Fitting a nanobody to a THAP4-like beta-barrel

A site that mixes hydrophobic and charged side chains poses a double problem: a binder must cover the nonpolar surface without stranding charges away from water or a partner. The THAP4-like heme-binding beta-barrel domain-containing protein from Asticcacaulis presented such a site, spread across its strands and loops. All structures and outcomes described here were predicted by computation, and none was measured in an experiment.

Target sequence: MYVRAYRSALGLGLSLALMVSVAQPGQAQPAPRPETLQAGLSGRWSGYLEYRDYQSNEAFRLPMVSYMSVAPDTVTVTRLSSFDDGPQTGMVFITTTTLYGDTGATSAMFRKGRVVEVVTDQARVARAVDAVHWTVIFERDGVDGGQESHIRETETRDGDTLTRLKEVKPLGGEDSAYVFRNITVLSRAPSVP

Starting nanobody: QVQLQESGGGLVQAGGSLRLSCAASGTISILDIIGWYRQAPGKQREWVAGITTRGSTSYADFVKGRFTISRDNAKNTVFLQMNSLKPEDTAVYYCNRFDPYFGSNDDPWGKGTQVTVSS

Residues were numbered sequentially along each chain, not by an antibody scheme. In the starting model, the nanobody's third binding loop (CDR3) laid Pro100, Tyr101 and Phe102 against target Leu49, Tyr51, Ile94 and Met109, while its aspartates paired with target Arg111 and Arg114. CDR1 met target Leu62, Phe83 and Asp85, and CDR2 rested on target Phe60. Each design was made from the best so far, the incumbent, and compared with it.

Design 1. Leucine in place of Arg97, in CDR3, was predicted to be neutral. The arginine had hydrogen-bonded to the backbone of target Gly113 but lay against the like-charged target Arg114, which leucine only grazed. Relief of repulsion may have offset the lost bond. The starting nanobody remained the incumbent.

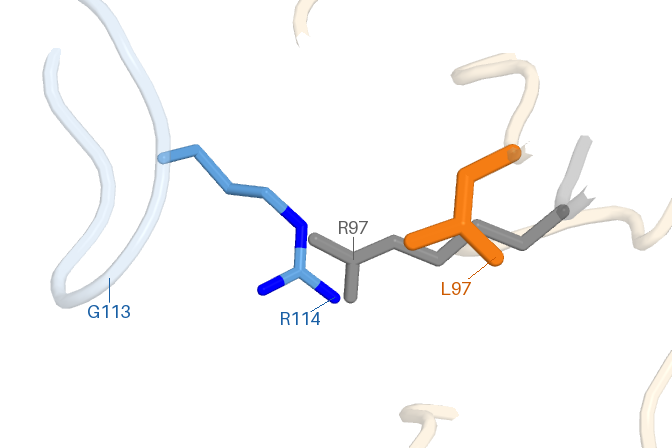
Leucine in place of Arg97 beside target Gly113 and Arg114, with the old side chain gray, the new one orange and target residues blue. Dashes in these pictures mark polar contacts in a single prediction; the text follows the consensus of the predictions, so the two can differ.

Design 2. Lysine in place of Tyr101, in CDR3, was also predicted to be neutral and was not kept. Tyrosine had lain against target Leu49, Ile94 and Met109. In a shifted pose, lysine met target Tyr51 and Leu62 and formed a salt bridge with Asp85, while binder Ile30 lost its hold on the latter two. One set of contacts had apparently been traded for another of similar worth.

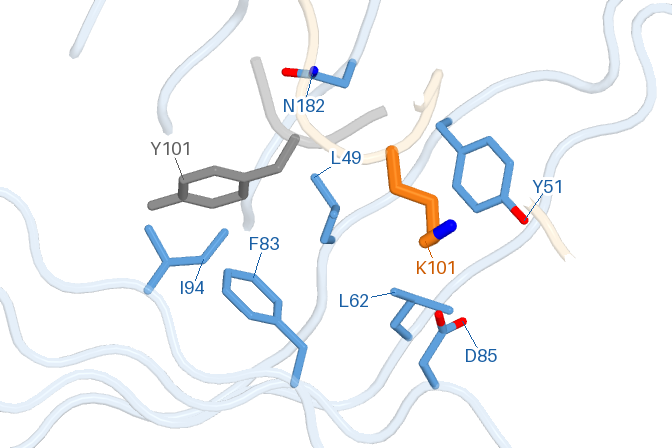
Lysine in place of Tyr101, with target residues including Leu49, Tyr51, Leu62 and Asp85.

Design 3. Valine in place of Leu31 in CDR1, with leucine in place of Phe98 in CDR3, was predicted to be deleterious. Leu31 had contacted target Leu62 and Phe83, and Phe98 target Tyr54. The variant could not be placed reliably on the target, so no new contacts explained the result, and neither replacement could be blamed alone.

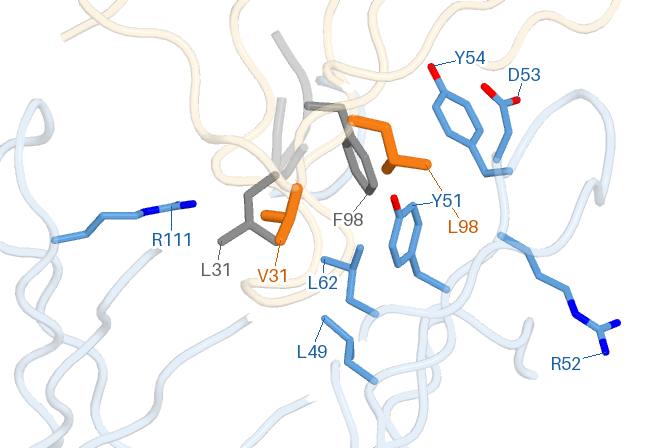
Valine in place of Leu31 and leucine in place of Phe98, with target residues including Tyr51, Tyr54 and Leu62.

Design 4. With glutamate in place of Tyr101, the predicted effect was deleterious. No dependable binding geometry emerged. A carboxylate would plausibly suit the surface around target Leu49 and Ile94 poorly and, unlike lysine, could not pair with target Asp85.

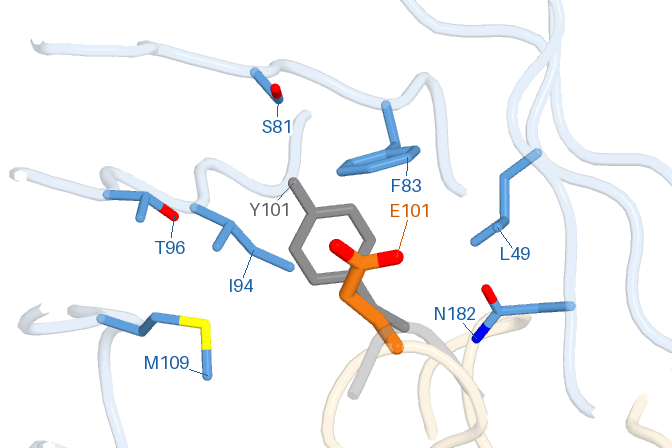
Glutamate in place of Tyr101, with target residues including Leu49, Phe83, Ile94 and Met109.

Design 5. Glycine in place of Asp32 in CDR1 and alanine in place of Ser56 in CDR2 were together predicted to be neutral. Glycine gave up a salt bridge to target Arg114, and alanine lost a hydrogen bond to target Glu58 while staying against Phe60. The pose shifted, and new contacts, such as binder Phe98 with target Tyr51, may have compensated. The incumbent stood.

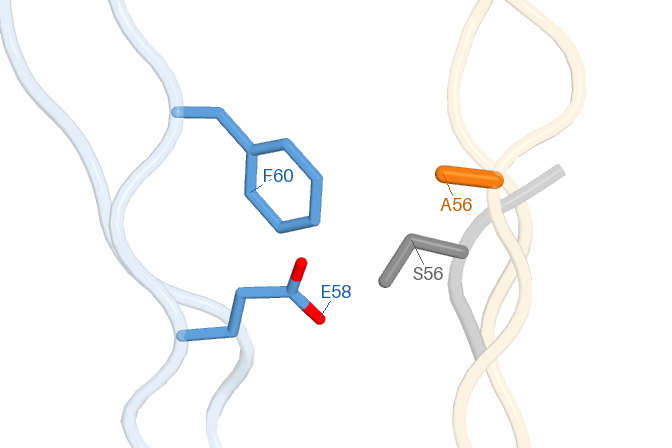
Alanine in place of Ser56, with target Glu58 and Phe60.

Design 6. Leucine in place of Phe102, in CDR3, was predicted to be beneficial and gave a new incumbent. The ring had rested on target Met109 and the charged Glu117. Leucine lay against Met109 and Ile94 instead, preserving the backbone hydrogen bond to target Lys166, and binder Tyr101 gained contact with target Thr184. The smaller, branched side chain probably fitted this nonpolar patch better.

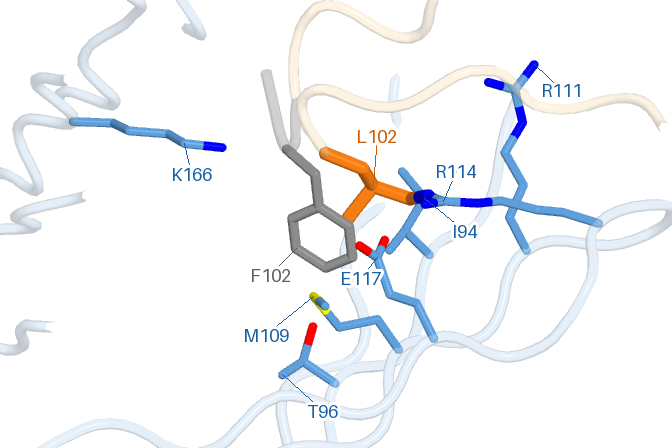
Leucine in place of Phe102, with target residues including Ile94, Met109, Glu117 and Lys166.

Design 7. Tyrosine in place of Asp99 and asparagine in place of Ser104, both in CDR3, were predicted to be deleterious as a pair. Position 99 exchanged a salt bridge with target Arg111 for contact with Ile94, and position 104 now bonded to target Glu117 through its backbone. Binder Leu102 lost contact with Ile94, and the loop's backbone bonds to target Asn182 and Lys166 disappeared, suggesting that CDR3 had been partly unseated.

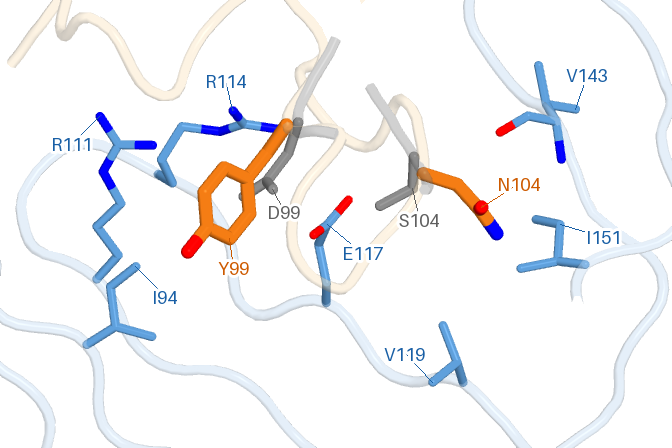
Tyrosine in place of Asp99 and asparagine in place of Ser104, with the old binder laid onto the new pose near target Ile94, Arg111 and Glu117.

Design 8. Arginine in place of Ser56, combined with threonine in place of Ser104, was predicted to be beneficial, and both were carried forward. Arginine lay against target Phe60, as serine had. Threonine lost the hydrogen bond to target Glu117 and only brushed that residue and Arg114. These contacts did not explain the gain.

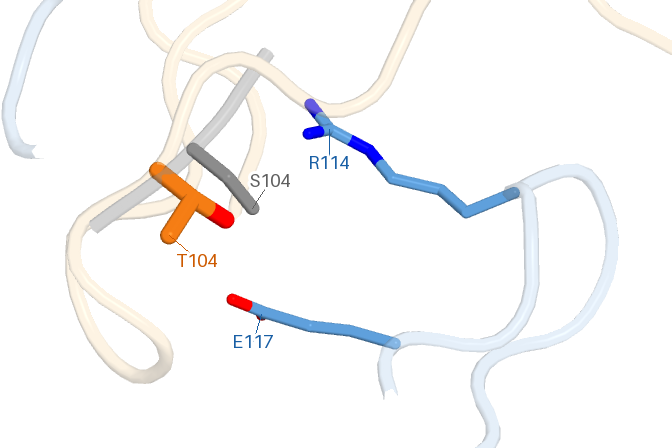
Threonine in place of Ser104, with target Arg114 and Glu117.

Design 9. Glycine in place of Asp106, in CDR3, was predicted to be beneficial and entered the incumbent. The aspartate had touched target Arg114 but sat close to the negative Glu117, whereas glycine made only glancing contact. Removing the charge may have let the loop settle, since binder Gly103 and Thr104 gained hydrogen bonds to target Lys166 and Glu117, respectively. In CDR2, Arg56 gained a salt bridge with target Glu58, while Ser58 lost its bond to target Asp53.

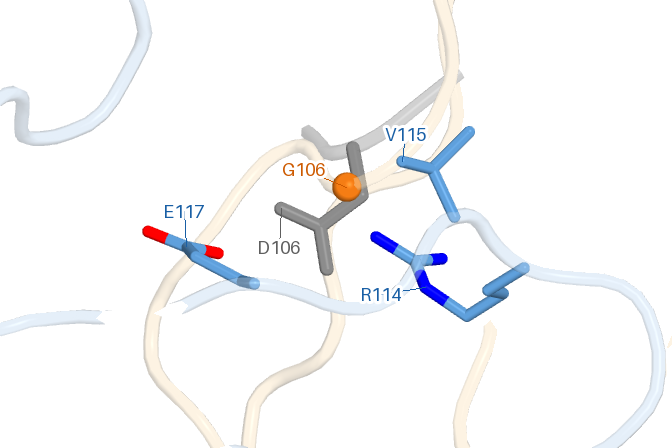
Glycine in place of Asp106, with target Arg114, Val115 and Glu117.

Design 10. For valine in place of Ile33 in CDR1, together with methionine in place of Thr104, the predicted effect was deleterious. The shorter valine scarcely reached target Tyr51, on which isoleucine had rested. Methionine contacted target Met109 and Glu117 but lost the hydrogen bonds to Arg114 and Glu117. Either loss could have been responsible.

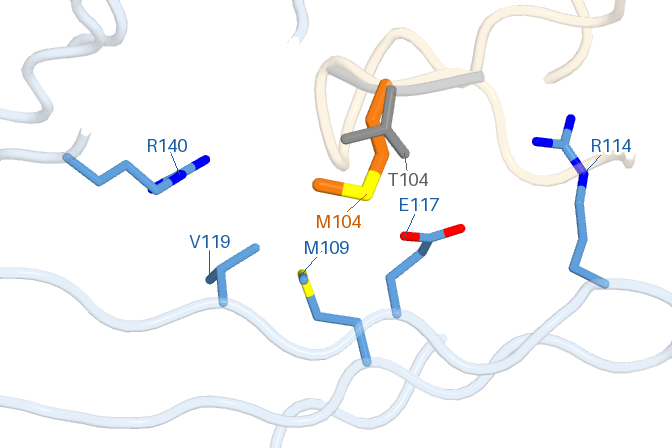
Methionine in place of Thr104, with target residues including Met109, Arg114 and Glu117.

Design 11. Tyrosine in place of Ser29, in CDR1, was predicted to be deleterious. The ring reached target Val92, but serine's hydrogen bond to target Arg111 was lost, and binder Leu31 moved from target Ile94 to Leu62. The bulky side chain seemed to disturb its own loop.

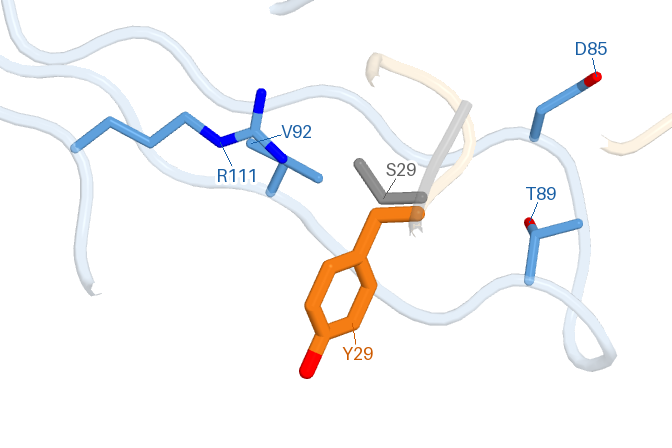
Tyrosine in place of Ser29, with target Asp85, Thr89, Val92 and Arg111.

Design 12. Isoleucine in place of Leu31, with histidine in place of Pro100, was predicted to be strongly deleterious. Leu31 had nestled against target Phe83, Val92 and Ile94, its backbone bonded to Arg111, whereas isoleucine made no lasting contact. Histidine kept proline's contacts with target Tyr51 and Asn182 but lost Leu49, and binder Tyr101 parted from target Ser81. Both loops thus lost hydrophobic contacts, although the effects of the two replacements could not be separated.

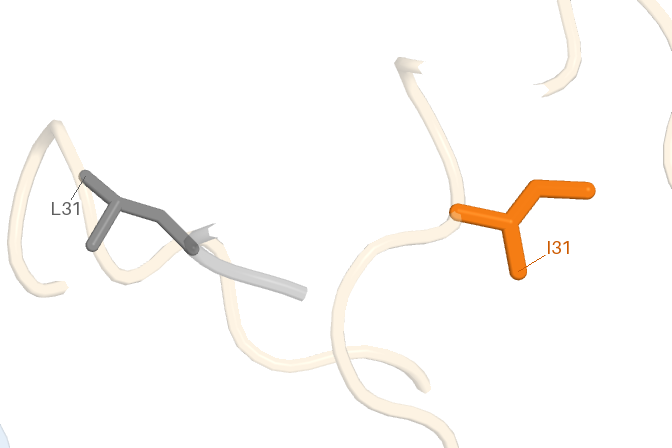
Isoleucine in place of Leu31, with the old binder laid onto the new pose and no target residue near enough to draw.

Design 13. Threonine in place of Ser29 and tyrosine in place of Phe98 were jointly predicted to be beneficial, and this design became the incumbent. Threonine kept the hydrogen bond to target Arg111 and added contact with Thr89 and Val92. Position 98 stayed peripheral, skimming target Arg181 instead of Asp144. Threonine's extra methyl group offered the more visible explanation, but it was never tested alone.

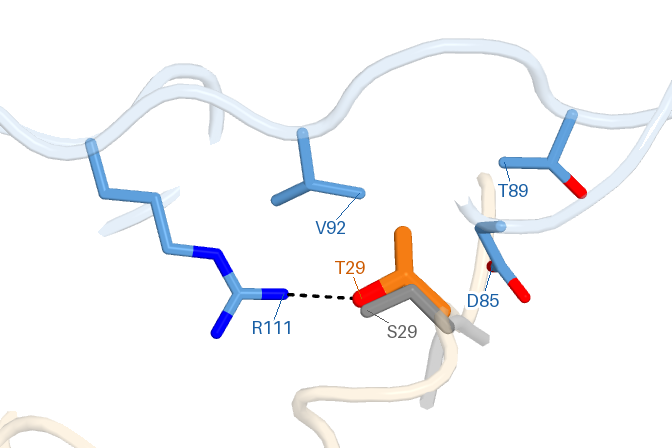
Threonine in place of Ser29, with target Asp85, Thr89, Val92 and Arg111.

Design 14. Glutamate in place of Thr29, with asparagine in place of Pro100, was predicted to be deleterious. Glutamate formed salt bridges with target Arg111 and Arg114, and asparagine hydrogen-bonded to target Arg181. However, the pose shifted, and binder positions 100, 30 and 31 lost target Leu49, Leu62 and Val92, respectively. The new polar bonds and rearranged CDR1 contacts apparently did not repay those losses.

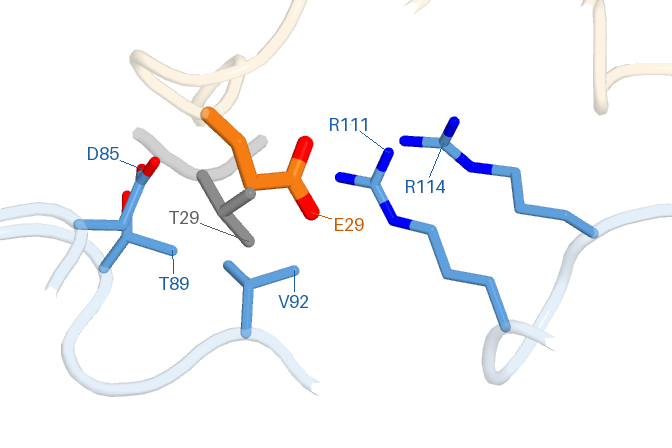
Glutamate in place of Thr29, with target residues including Val92, Arg111 and Arg114.

Design 15. Threonine in place of Ser58, in CDR2, was predicted to be neutral. Serine had lain just within reach of target Asp53 and Tyr54, and threonine sat more fully against Asp53. A methyl group beside an acidic residue presumably added little, and the replacement was not kept.

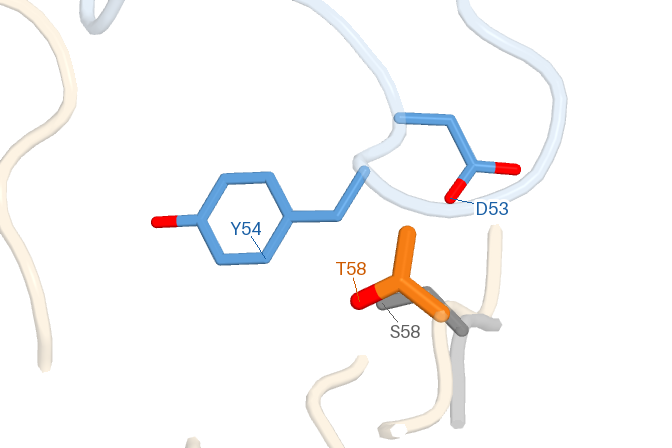
Threonine in place of Ser58, with target Asp53 and Tyr54.

The best overall was design 13, which carried the new residues Thr29, Arg56, Tyr98, Leu102, Thr104 and Gly106. It was predicted to be far better than the start, with a confidently modelled interface.

Final nanobody: QVQLQESGGGLVQAGGSLRLSCAASGTITILDIIGWYRQAPGKQREWVAGITTRGRTSYADFVKGRFTISRDNAKNTVFLQMNSLKPEDTAVYYCNRYDPYLGTNGDPWGKGTQVTVSS

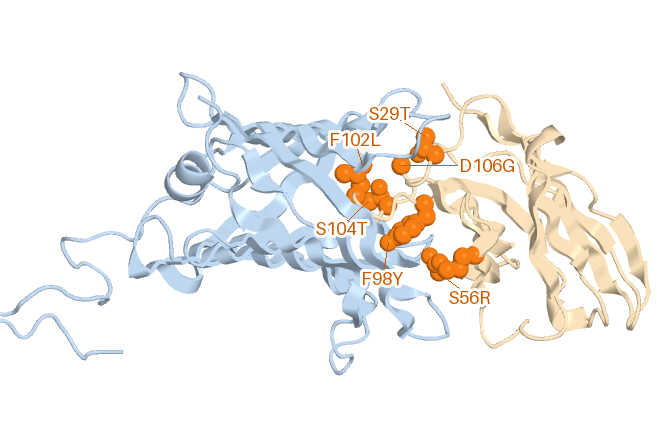
The final complex, with the target pale blue, the binder pale orange and side chains that differ from the start as orange spheres.

The predictions favored a hydrophobic center supplied by CDR3: proline at 100 against target Leu49 and Tyr51, tyrosine at 101 among Leu49, Met64, Phe83 and Ile94, and leucine at 102 against Ile94 and Met109. Backbone hydrogen bonds to target Asn182 and Lys166 secured this segment. CDR1 extended the nonpolar surface through Ile30, Leu31 and Ile33.

Around that center, the favored binder had small hydroxyl side chains at 29 and 104, aspartates at 32 and 99 facing target Arg111, arginine at 56 over target Phe60, and glycine at 106 instead of an acid near target Glu117. The predictions argued against glutamate at 101, although lysine was tolerated, and against a large ring at 29. On the evidence of paired replacements only, they also discouraged altering binder Leu31, Ile33, Asp99 or Pro100.